# Side-chain replacements in a minibinder against DNA-3-methyladenine glycosylase II

The starting design was an 86-residue, three-helix minibinder that laid its third helix against bacterial DNA-3-methyladenine glycosylase II, a DNA repair enzyme. All structures and binding outcomes here are predictions, with no affinity measurements behind them.

Target: MTLKETISPTPQIESLTPETFTHALRVLAHLDSDFASILEKFGPPPMWERERGFPTLLRIILEQQVSLAAARAVYVRLCEAIQPLTPENFLTLDDMQLRGVGFSRQKMLYCRELAQAITHGQLNLVQLETMDETTIRTELKRIKGIGDWTVDIYLLMALQRPDVFPKGDLGIAIALQKLKGLTTRPTPTQIEAIAQNWRPWRAVATRILWHYYLSALTANSKLKNF

Starting binder: MSKEQKELMKEHAKLLEKYKKKMDKAIDKDDMEEMLKIAKKYNKKKEKIKDKLPPDLQEEVQEYSQEFQSLNFILGIHAEMLKEAQ

Predicted starting complex, target first:
């Protein structure tokens, strides 16, 4: 092909910085005037940053299938029960202690498997930060209870990888339907095809679309006192 | 899969279909409070069914409900951000 292919970005491994985030917003706004309109009307999306490491992965597991408020309450009680929250310290807690802070039996299993994999050297979260998305996804999904959603959130919010795209995300589907005036909600296959145009900044596009939907909800309703 | 397990999986499928319809209506109305309420009610009822199932079927139930997971998550993040801004 051309010199353009030899200049292709390498940012799949590099985390977004304020500078590359701003650059990606500009690139995406030039590619799609609807993105430009979102940024003009609602401003740039938040980064939704999370710290890296075991506590964050544990917290994302806690957030599976419950409200964020419920997950936060469990996480806060866990941090009160042990300090620091390390894989080794987590493994000292028995079933009664974990039930007492609010763990389900399933999430006890998941979080213990994560902690054991780290303690036994089967998973190195620091080394994982140097790997590409495909390798990270494979390694994390070896842990029972870590599926694609948990990996996507960790990649997006903790590692801030620039081109991760959560497949089948309902918020993205709703956002695209509204943004493009579609009569039906686009399918995951249709969305994935559209998202190819956003490479290598699909994680930034994801943030723009979530930001659009959430901002529109606030503008259209009197959602106060959550 | 035992007869009891088949009935529980069928019960969850009906629950999921019911709550998907409720969620679609709330989405069409842009009613964030109702969307969060629907997700909370669904999750509570789903957990009762899931608790009666072996681990492999529990994971299957969780996978089927993944779209509610994503929407509930971003709405939850947004709700927390709004409280902090007040």
């Amino acid at each position: 092909m051309t010199l353009k292919e030899t200049i292709s970005p390498t940012p799949q491994i590099e985390s977004l910085t304020p500078e590359t985030f701003t650059h990606a917003l500009r690139v995406l706004a030039h590619l799609d005037s609807d993105f430009a309109s979102i940024l003009e009307k609602f401003g740039p999306p938040p980064m939704w940053e999370r710290e890296r490491g075991f506590p964050t992965l544990l917290r994302i597991i806690l957030e599976q299938q419950v409200s964020l408020a419920a997950a936060r309450a469990v996480y806060v009680r866990l941090c009160e029960a042990i300090q620091p929250l390390t894989p080794e310290n987590f493994l000292t807690l028995d079933d009664m202690q974990l039930r007492g802070v609010g763990f389900s039996r399933q999430k006890m299993l998941y979080c213990r498997e994560l902690a054991q994999a780290i303690t036994h050297g089967q998973l190195n979260l620091v080394q994982l930060e140097t790997m590409d998305e495909t390798t990270i996804r494979t390694e994390l999904k070896r842990i029972k209870g870590i599926g694609d959603w948990t990996v996507d959130i960790y990649l997006l919010m903790a590692l801030q990888r620039p081109d991760v795209f959560p497949k089948g995300d309902l918020g993205i589907a709703i956002a695209l339907q509204k943004l493009k005036g579609l009569t039906t909600r686009p399918t995951p296959t249709q969305i994935e095809a559209i998202a190819q145009n956003w490479r290598p900044w699909r994680a930034v596009a994801t943030r723009i679309l979530w930001h659009y939907y959430l901002s529109a909800l606030t503008a259209n309703s009197k959602l106060k006192n959550f | 899969m035992s007869k009891e397990q088949k009935e529980l999986m069928k019960e969850h499928a009906k629950l999921l279909e019911k709550y998907k319809k409720k969620m679609d209506k709330a989405i069409d109305k842009d009613d964030m409070e109702e969307m969060l309420k629907i997700a909370k009610k669904y999750n509570k009822k789903k957990e009762k069914i899931k608790d009666k199932l072996p681990p492999d079927l529990q994971e299957e139930v969780q996978e089927y409900s993944q779209e509610f997971q994503s929407l509930n998550f971003i709405l939850g993040i947004h709700a927390e951000m709004l409280k902090e801004a007040q």

Binder Leu71, Phe73, Ile74 and Ile77 met a largely hydrophobic target surface, while polar side chains from the second and third helices gathered around target Gln65. Each variant was built on and compared with the reference, the best design up to that point.

## 1. p.Glu80Leu + p.Met81Asp

Binder Glu80 rested against target Leu68, and Met81 grazed target Trp48. Applied to this binder, the pair was predicted to be detrimental to binding.

Leu80 and Asp81 kept those same contacts, which left the decline unexplained. Placing a carboxylate beside a hydrophobic ring may have been costly.

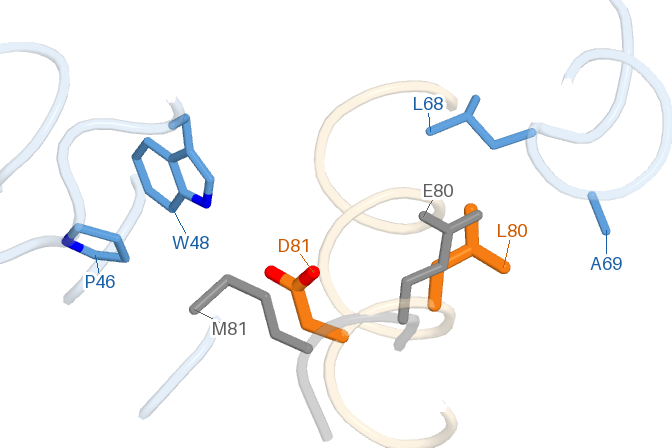
Binder p.Glu80Leu + p.Met81Asp near target Trp48 and Leu68, with old side chains gray, new ones orange and target residues blue. The close-ups each come from a single predicted structure, whose polar contacts are dashed; a bond that most other predictions lack is treated as absent in the text.

## 2. p.Leu71Phe + p.Phe73Thr

Binder Leu71 touched target Leu170 and Ile174, while Phe73 sat among target Arg50, Leu68, Trp149, Ile153 and Met157. The binder bearing both replacements was predicted to underperform the reference by a wide margin.

Phe71 retained only Leu170, Thr73 only Trp149, and the pose shifted. A small, polar threonine probably could not fill the ring's pocket, although Phe71 may have contributed.

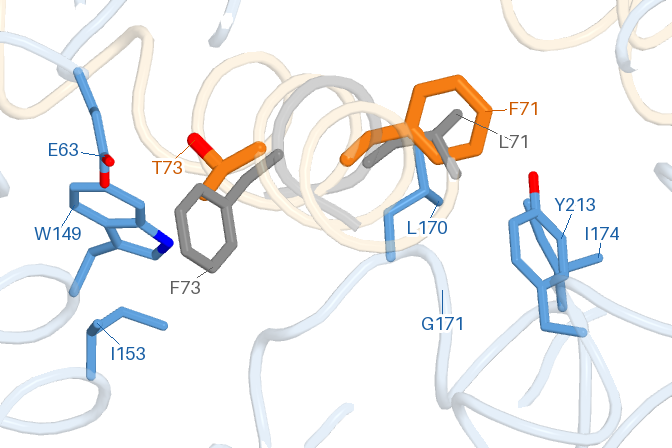
Binder p.Leu71Phe + p.Phe73Thr with target Trp149, Ile153, Leu170 and Ile174.

## 3. p.Gln62Lys + p.Glu80Val

Binder Gln62 hydrogen-bonded to target Gln64 and lay against Gln65, while Glu80 touched target Leu68. Set against the reference, this variant was a much weaker binder in the model.

The binder moved, leaving Lys62 just brushing target Ile146 and Val80 without a steady partner. Either loss could have loosened the third helix.

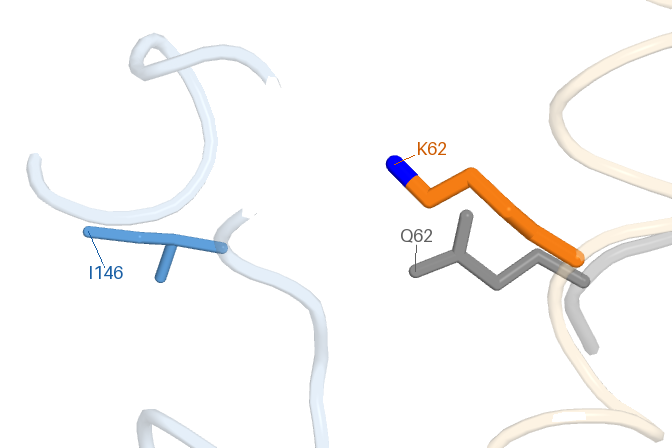
Binder p.Gln62Lys beside target Ile146, with the old binder laid onto the new pose.

## 4. p.Ser65Thr + p.Glu80Val

Binder Ser65 hydrogen-bonded to target Gln65, and Glu80 leaned on target Leu68. The computed verdict was a large impairment.

Thr65 preserved the hydrogen bond, but Val80 again lost Leu68. Two steep declines now shared this valine, suggesting that it was too short or, being beta-branched, ill suited to the helix. It was never tested alone.

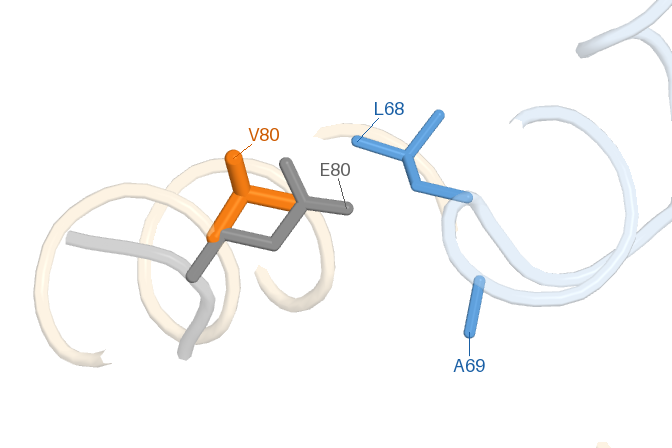
Binder p.Glu80Val near target Leu68 and Ala69.

## 5. p.Met32Ala + p.Leu75Met

Binder Met32 skimmed target Leu217, and Leu75 lightly touched target Leu214 and Leu217. Together, the replacements were predicted to disfavor binding.

Ala32 settled against Leu217, and Met75 against target Tyr213 and Leu214. However, binder Asp30 and Met35 lost Leu217, and binder Glu63 came close to the similarly charged target Asp148. Those costs may have outweighed the local gains.

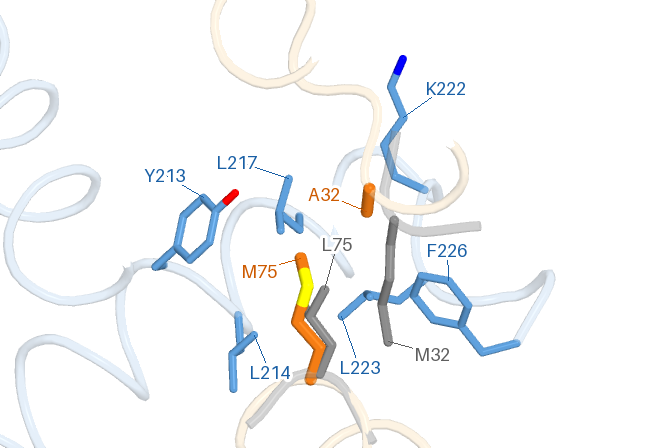
Binder p.Met32Ala + p.Leu75Met with target Tyr213, Leu214 and Leu217.

## 6. p.Leu36Phe + p.Ile74Thr

Binder Leu36 had no steady target contact, whereas Ile74 nestled against target Trp210 and Leu214. This combination was predicted to be highly detrimental.

Thr74 kept both neighbors, but binder Ser70 lost its hydrogen bond to target Asp169. A hydroxyl probably suited this greasy site poorly. Phe36 remained off the interface, though it could have disturbed the binder's own packing.

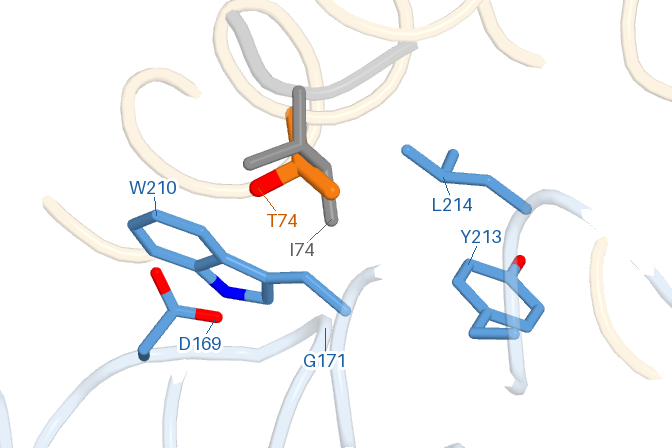
Binder p.Ile74Thr near target Asp169, Trp210 and Leu214.

## 7. p.Ser70His + p.Glu80Arg

Binder Ser70 hydrogen-bonded to target Asp169, and Glu80 contacted target Leu68. In the prediction, this variant underperformed the reference.

His70 traded the hydrogen bond for packing against target Trp149. Arg80 lay against target Arg72 and near Arg59, so charge repulsion plausibly added to the cost.

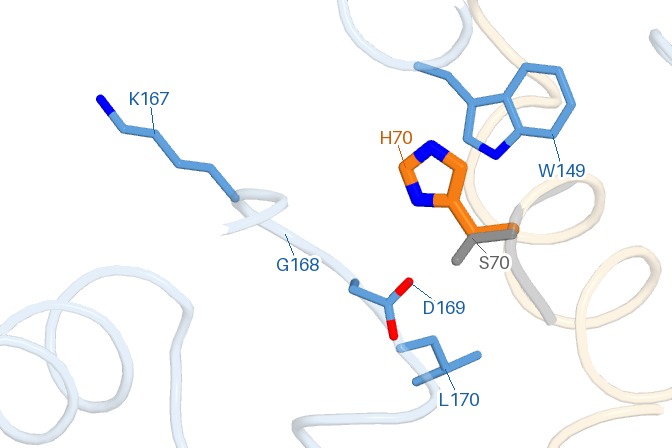
Binder p.Ser70His near target Trp149 and Asp169.

## 8. p.Glu33Val + p.Leu75Pro

Binder Glu33 had no lasting partner on the target, and Leu75 brushed target Leu214 and Leu217. The variant was modelled as a far weaker binder than the reference.

Val33 grazed target Lys222 and Leu223, and Pro75 met target Phe226. Proline cannot donate a backbone hydrogen bond, so it likely strained the main binding helix.

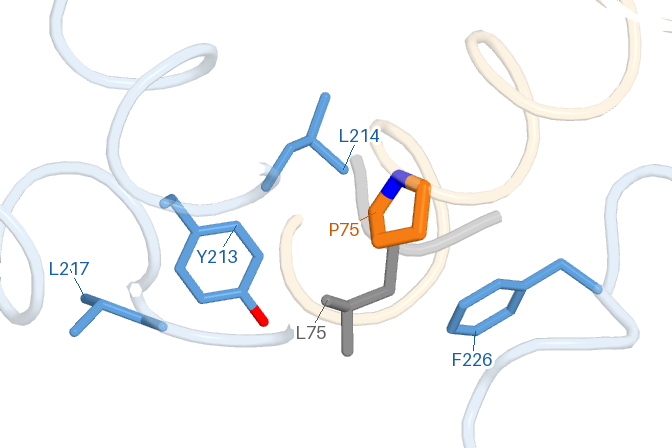
Binder p.Leu75Pro with target Leu214, Leu217 and Phe226.

## 9. p.Leu82Val + p.Gln86Ser

Binder Leu82 only just reached target Thr218, and the terminal Gln86 held no steady contact. The prediction was a probable wash.

Neither new residue engaged the target, so this end of the binder apparently had little to lose.

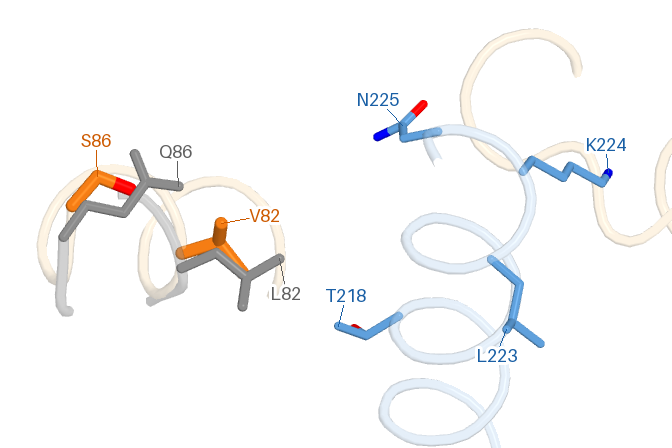
Binder p.Leu82Val + p.Gln86Ser near target Thr218, Leu223 and Lys224.

## 10. p.Asp24Tyr + p.Ser65Ala

Binder Asp24 formed a salt bridge with target Arg185, and Ser65 a hydrogen bond with target Gln65. The pair was predicted to favor binding, and it was carried forward as the new reference.

Tyr24 packed against Arg185 and target Leu170, which binder Phe68 now also reached. Ala65 only brushed Gln65. An aromatic ring covering hydrophobic surface may have been worth more than an exposed salt bridge, though alanine's preference for helices could also have helped.

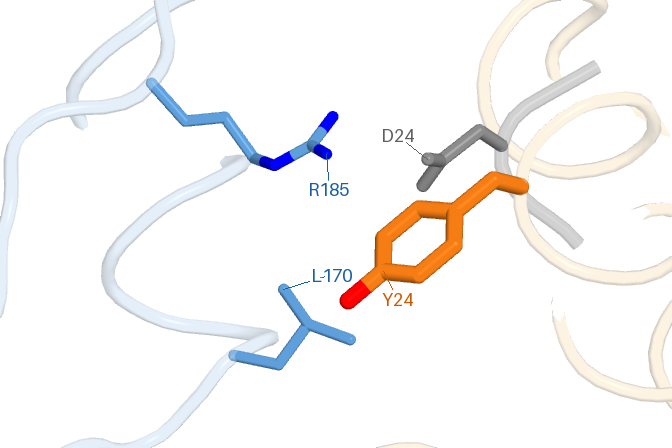
Binder p.Asp24Tyr with target Leu170 and Arg185.

## 11. p.Gln62Arg + p.Ala65Ile

In the new reference, binder Gln62 lay against target Gln65, which Ala65 touched lightly. These replacements were predicted to be neutral, and the reference stayed.

Arg62 hydrogen-bonded to target Gln64, Gln65 and Gly145 and rested on Tyr110, while Ile65 packed against Gln65. The added contacts brought no clear benefit, perhaps because immobilizing and desolvating arginine has a price. A positive charge at position 62 thus seemed tolerable, despite the earlier lysine variant.

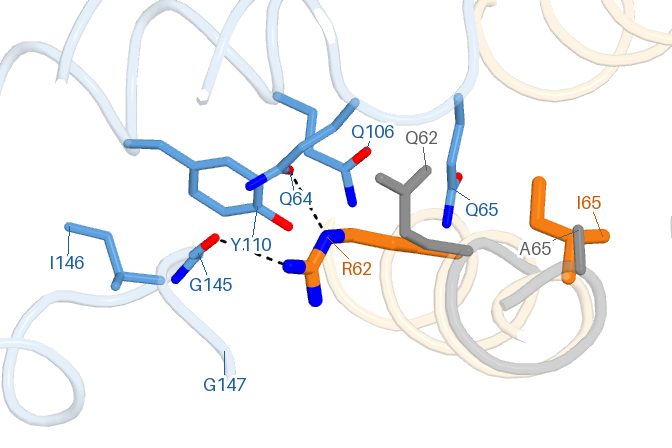
Binder p.Gln62Arg + p.Ala65Ile with target Gln64, Gln65, Tyr110 and Gly145.

## 12. p.Met32Phe + p.Ile49Val

Binder Met32 by now packed against target Leu217, while Ile49 had no steady target contact. The binder bearing this pair outperformed the reference in the prediction and took its place.

Phe32 spread across target Leu217, Thr218 and Leu223, suggesting that this patch rewarded a broad hydrophobic side chain. Val49 stayed off the interface, but nearby binder Asp51 gained salt bridges to target Arg99 and Arg105, so either replacement may have helped.

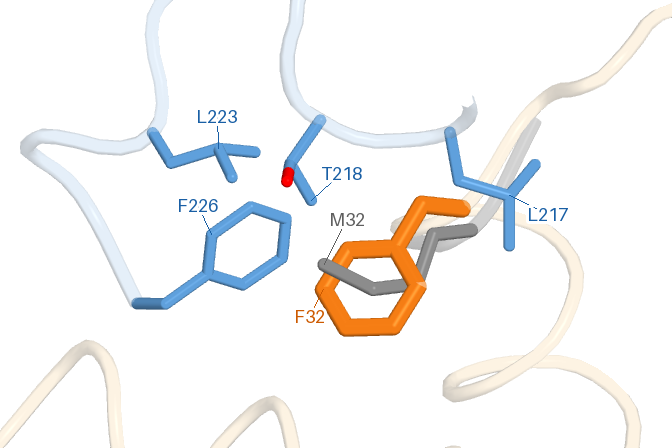
Binder p.Met32Phe with target Leu217, Thr218 and Leu223.

## 13. p.Ala65Ser + p.His78Arg

Binder Ala65 grazed target Gln65, while His78 packed against target Leu214 and Thr218, hydrogen-bonding to the former's backbone and to the latter. Compared with the reference, this variant was predicted to bind much more weakly.

Ser65 regained its hydrogen bond. Arg78 still touched Leu214 and bonded to Thr218, but lost the backbone bond and the Thr218 packing. The compact histidine ring probably fitted better, although restoring serine may also have undone some of the earlier gain.

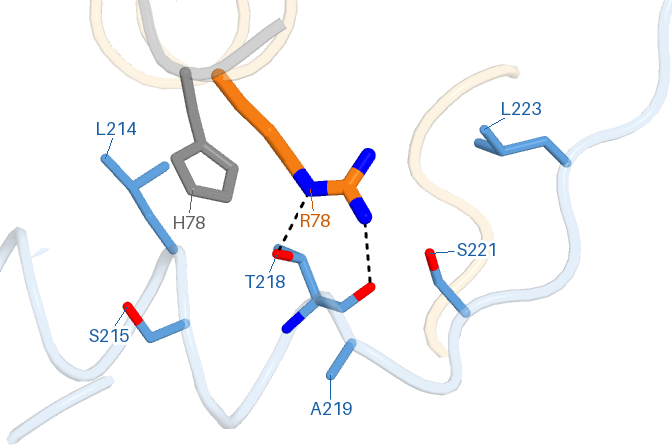
Binder p.His78Arg with target Leu214 and Thr218.

## 14. p.Phe68Leu + p.Ala85Leu

Binder Phe68 covered part of target Leu170, and Ala85 had no stable target contact. The modelled result was a large impairment.

Leu68 on the binder scarcely reached Leu170, Leu85 found no partner, and binder Asp51 lost its salt bridges. Removing the ring from the Leu170 cluster seemed the likelier cause.

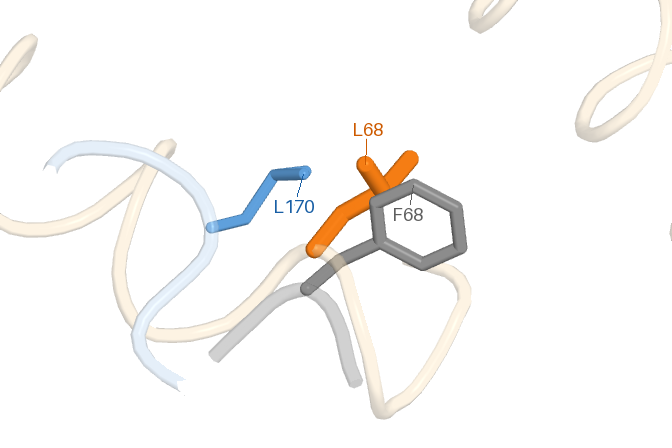
Binder p.Phe68Leu beside target Leu170.

## 15. p.Glu59Asp + p.Gln69Arg

Binder Glu59 paired with target Lys144, while Gln69 fitted among target Gln64, Gln65 and Trp149 and hydrogen-bonded to the Gln65 backbone. These replacements were predicted to disfavor binding.

Asp59 kept the salt bridge and added hydrogen bonds to target Gln106 and Tyr110. Arg69 retained only Trp149, and binder Asp51 again lost its salt bridges. Giving up glutamine's snug polar fit probably outweighed the gains.

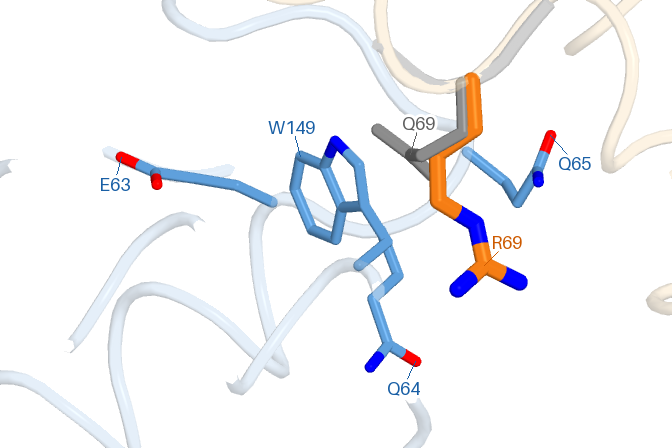
Binder p.Gln69Arg with target Gln64, Gln65 and Trp149.

## The best design

The best design was variant 12, carrying p.Asp24Tyr + p.Met32Phe + p.Ile49Val + p.Ser65Ala. It was predicted to bind far better than the starting design, with a confidently modelled interface.

Final binder: MSKEQKELMKEHAKLLEKYKKKMYKAIDKDDFEEMLKIAKKYNKKKEKVKDKLPPDLQEEVQEYAQEFQSLNFILGIHAEMLKEAQ

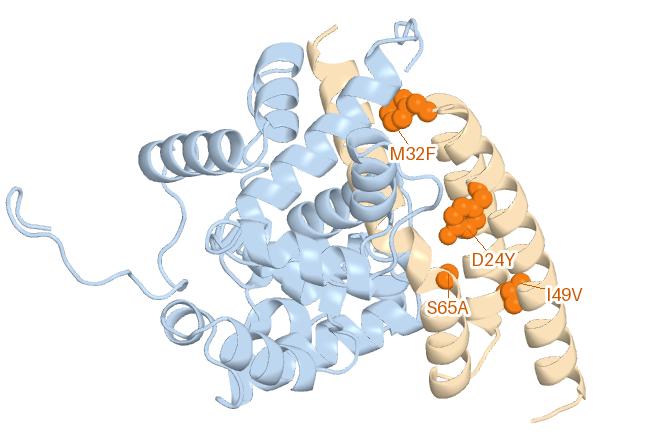
The final complex, with the target pale blue, the binder pale orange and side chains that differ from the start as orange spheres.

## What this target wants from a binder

Replacements always came in pairs, so preferences at single positions remain inferences. The predictions favored a hydrophobic center on the binder's third helix: Phe73 against target Trp149, Ile153 and Met157, with aliphatic side chains at 71, 74 and 77. Around it, they favored aromatic rings at binder positions 24 and 68 over target Leu170, and at 32 over target Leu217 and Leu223.

Among polar contacts, they favored binder Gln69 at the target Gln65 backbone, Ser70 at target Asp169, His78 at target Leu214 and Thr218, and Glu80, which ended up paired with target Arg72. Binder positions 62 and 65 tolerated some change, as did 82 and 86.

The predictions argued against threonine at binder positions 73 and 74, proline at 75, valine at 80, and arginine at 69, 78 or 80. Extra contacts alone did not ensure better predicted binding. The gains came with wider hydrophobic coverage around an intact center.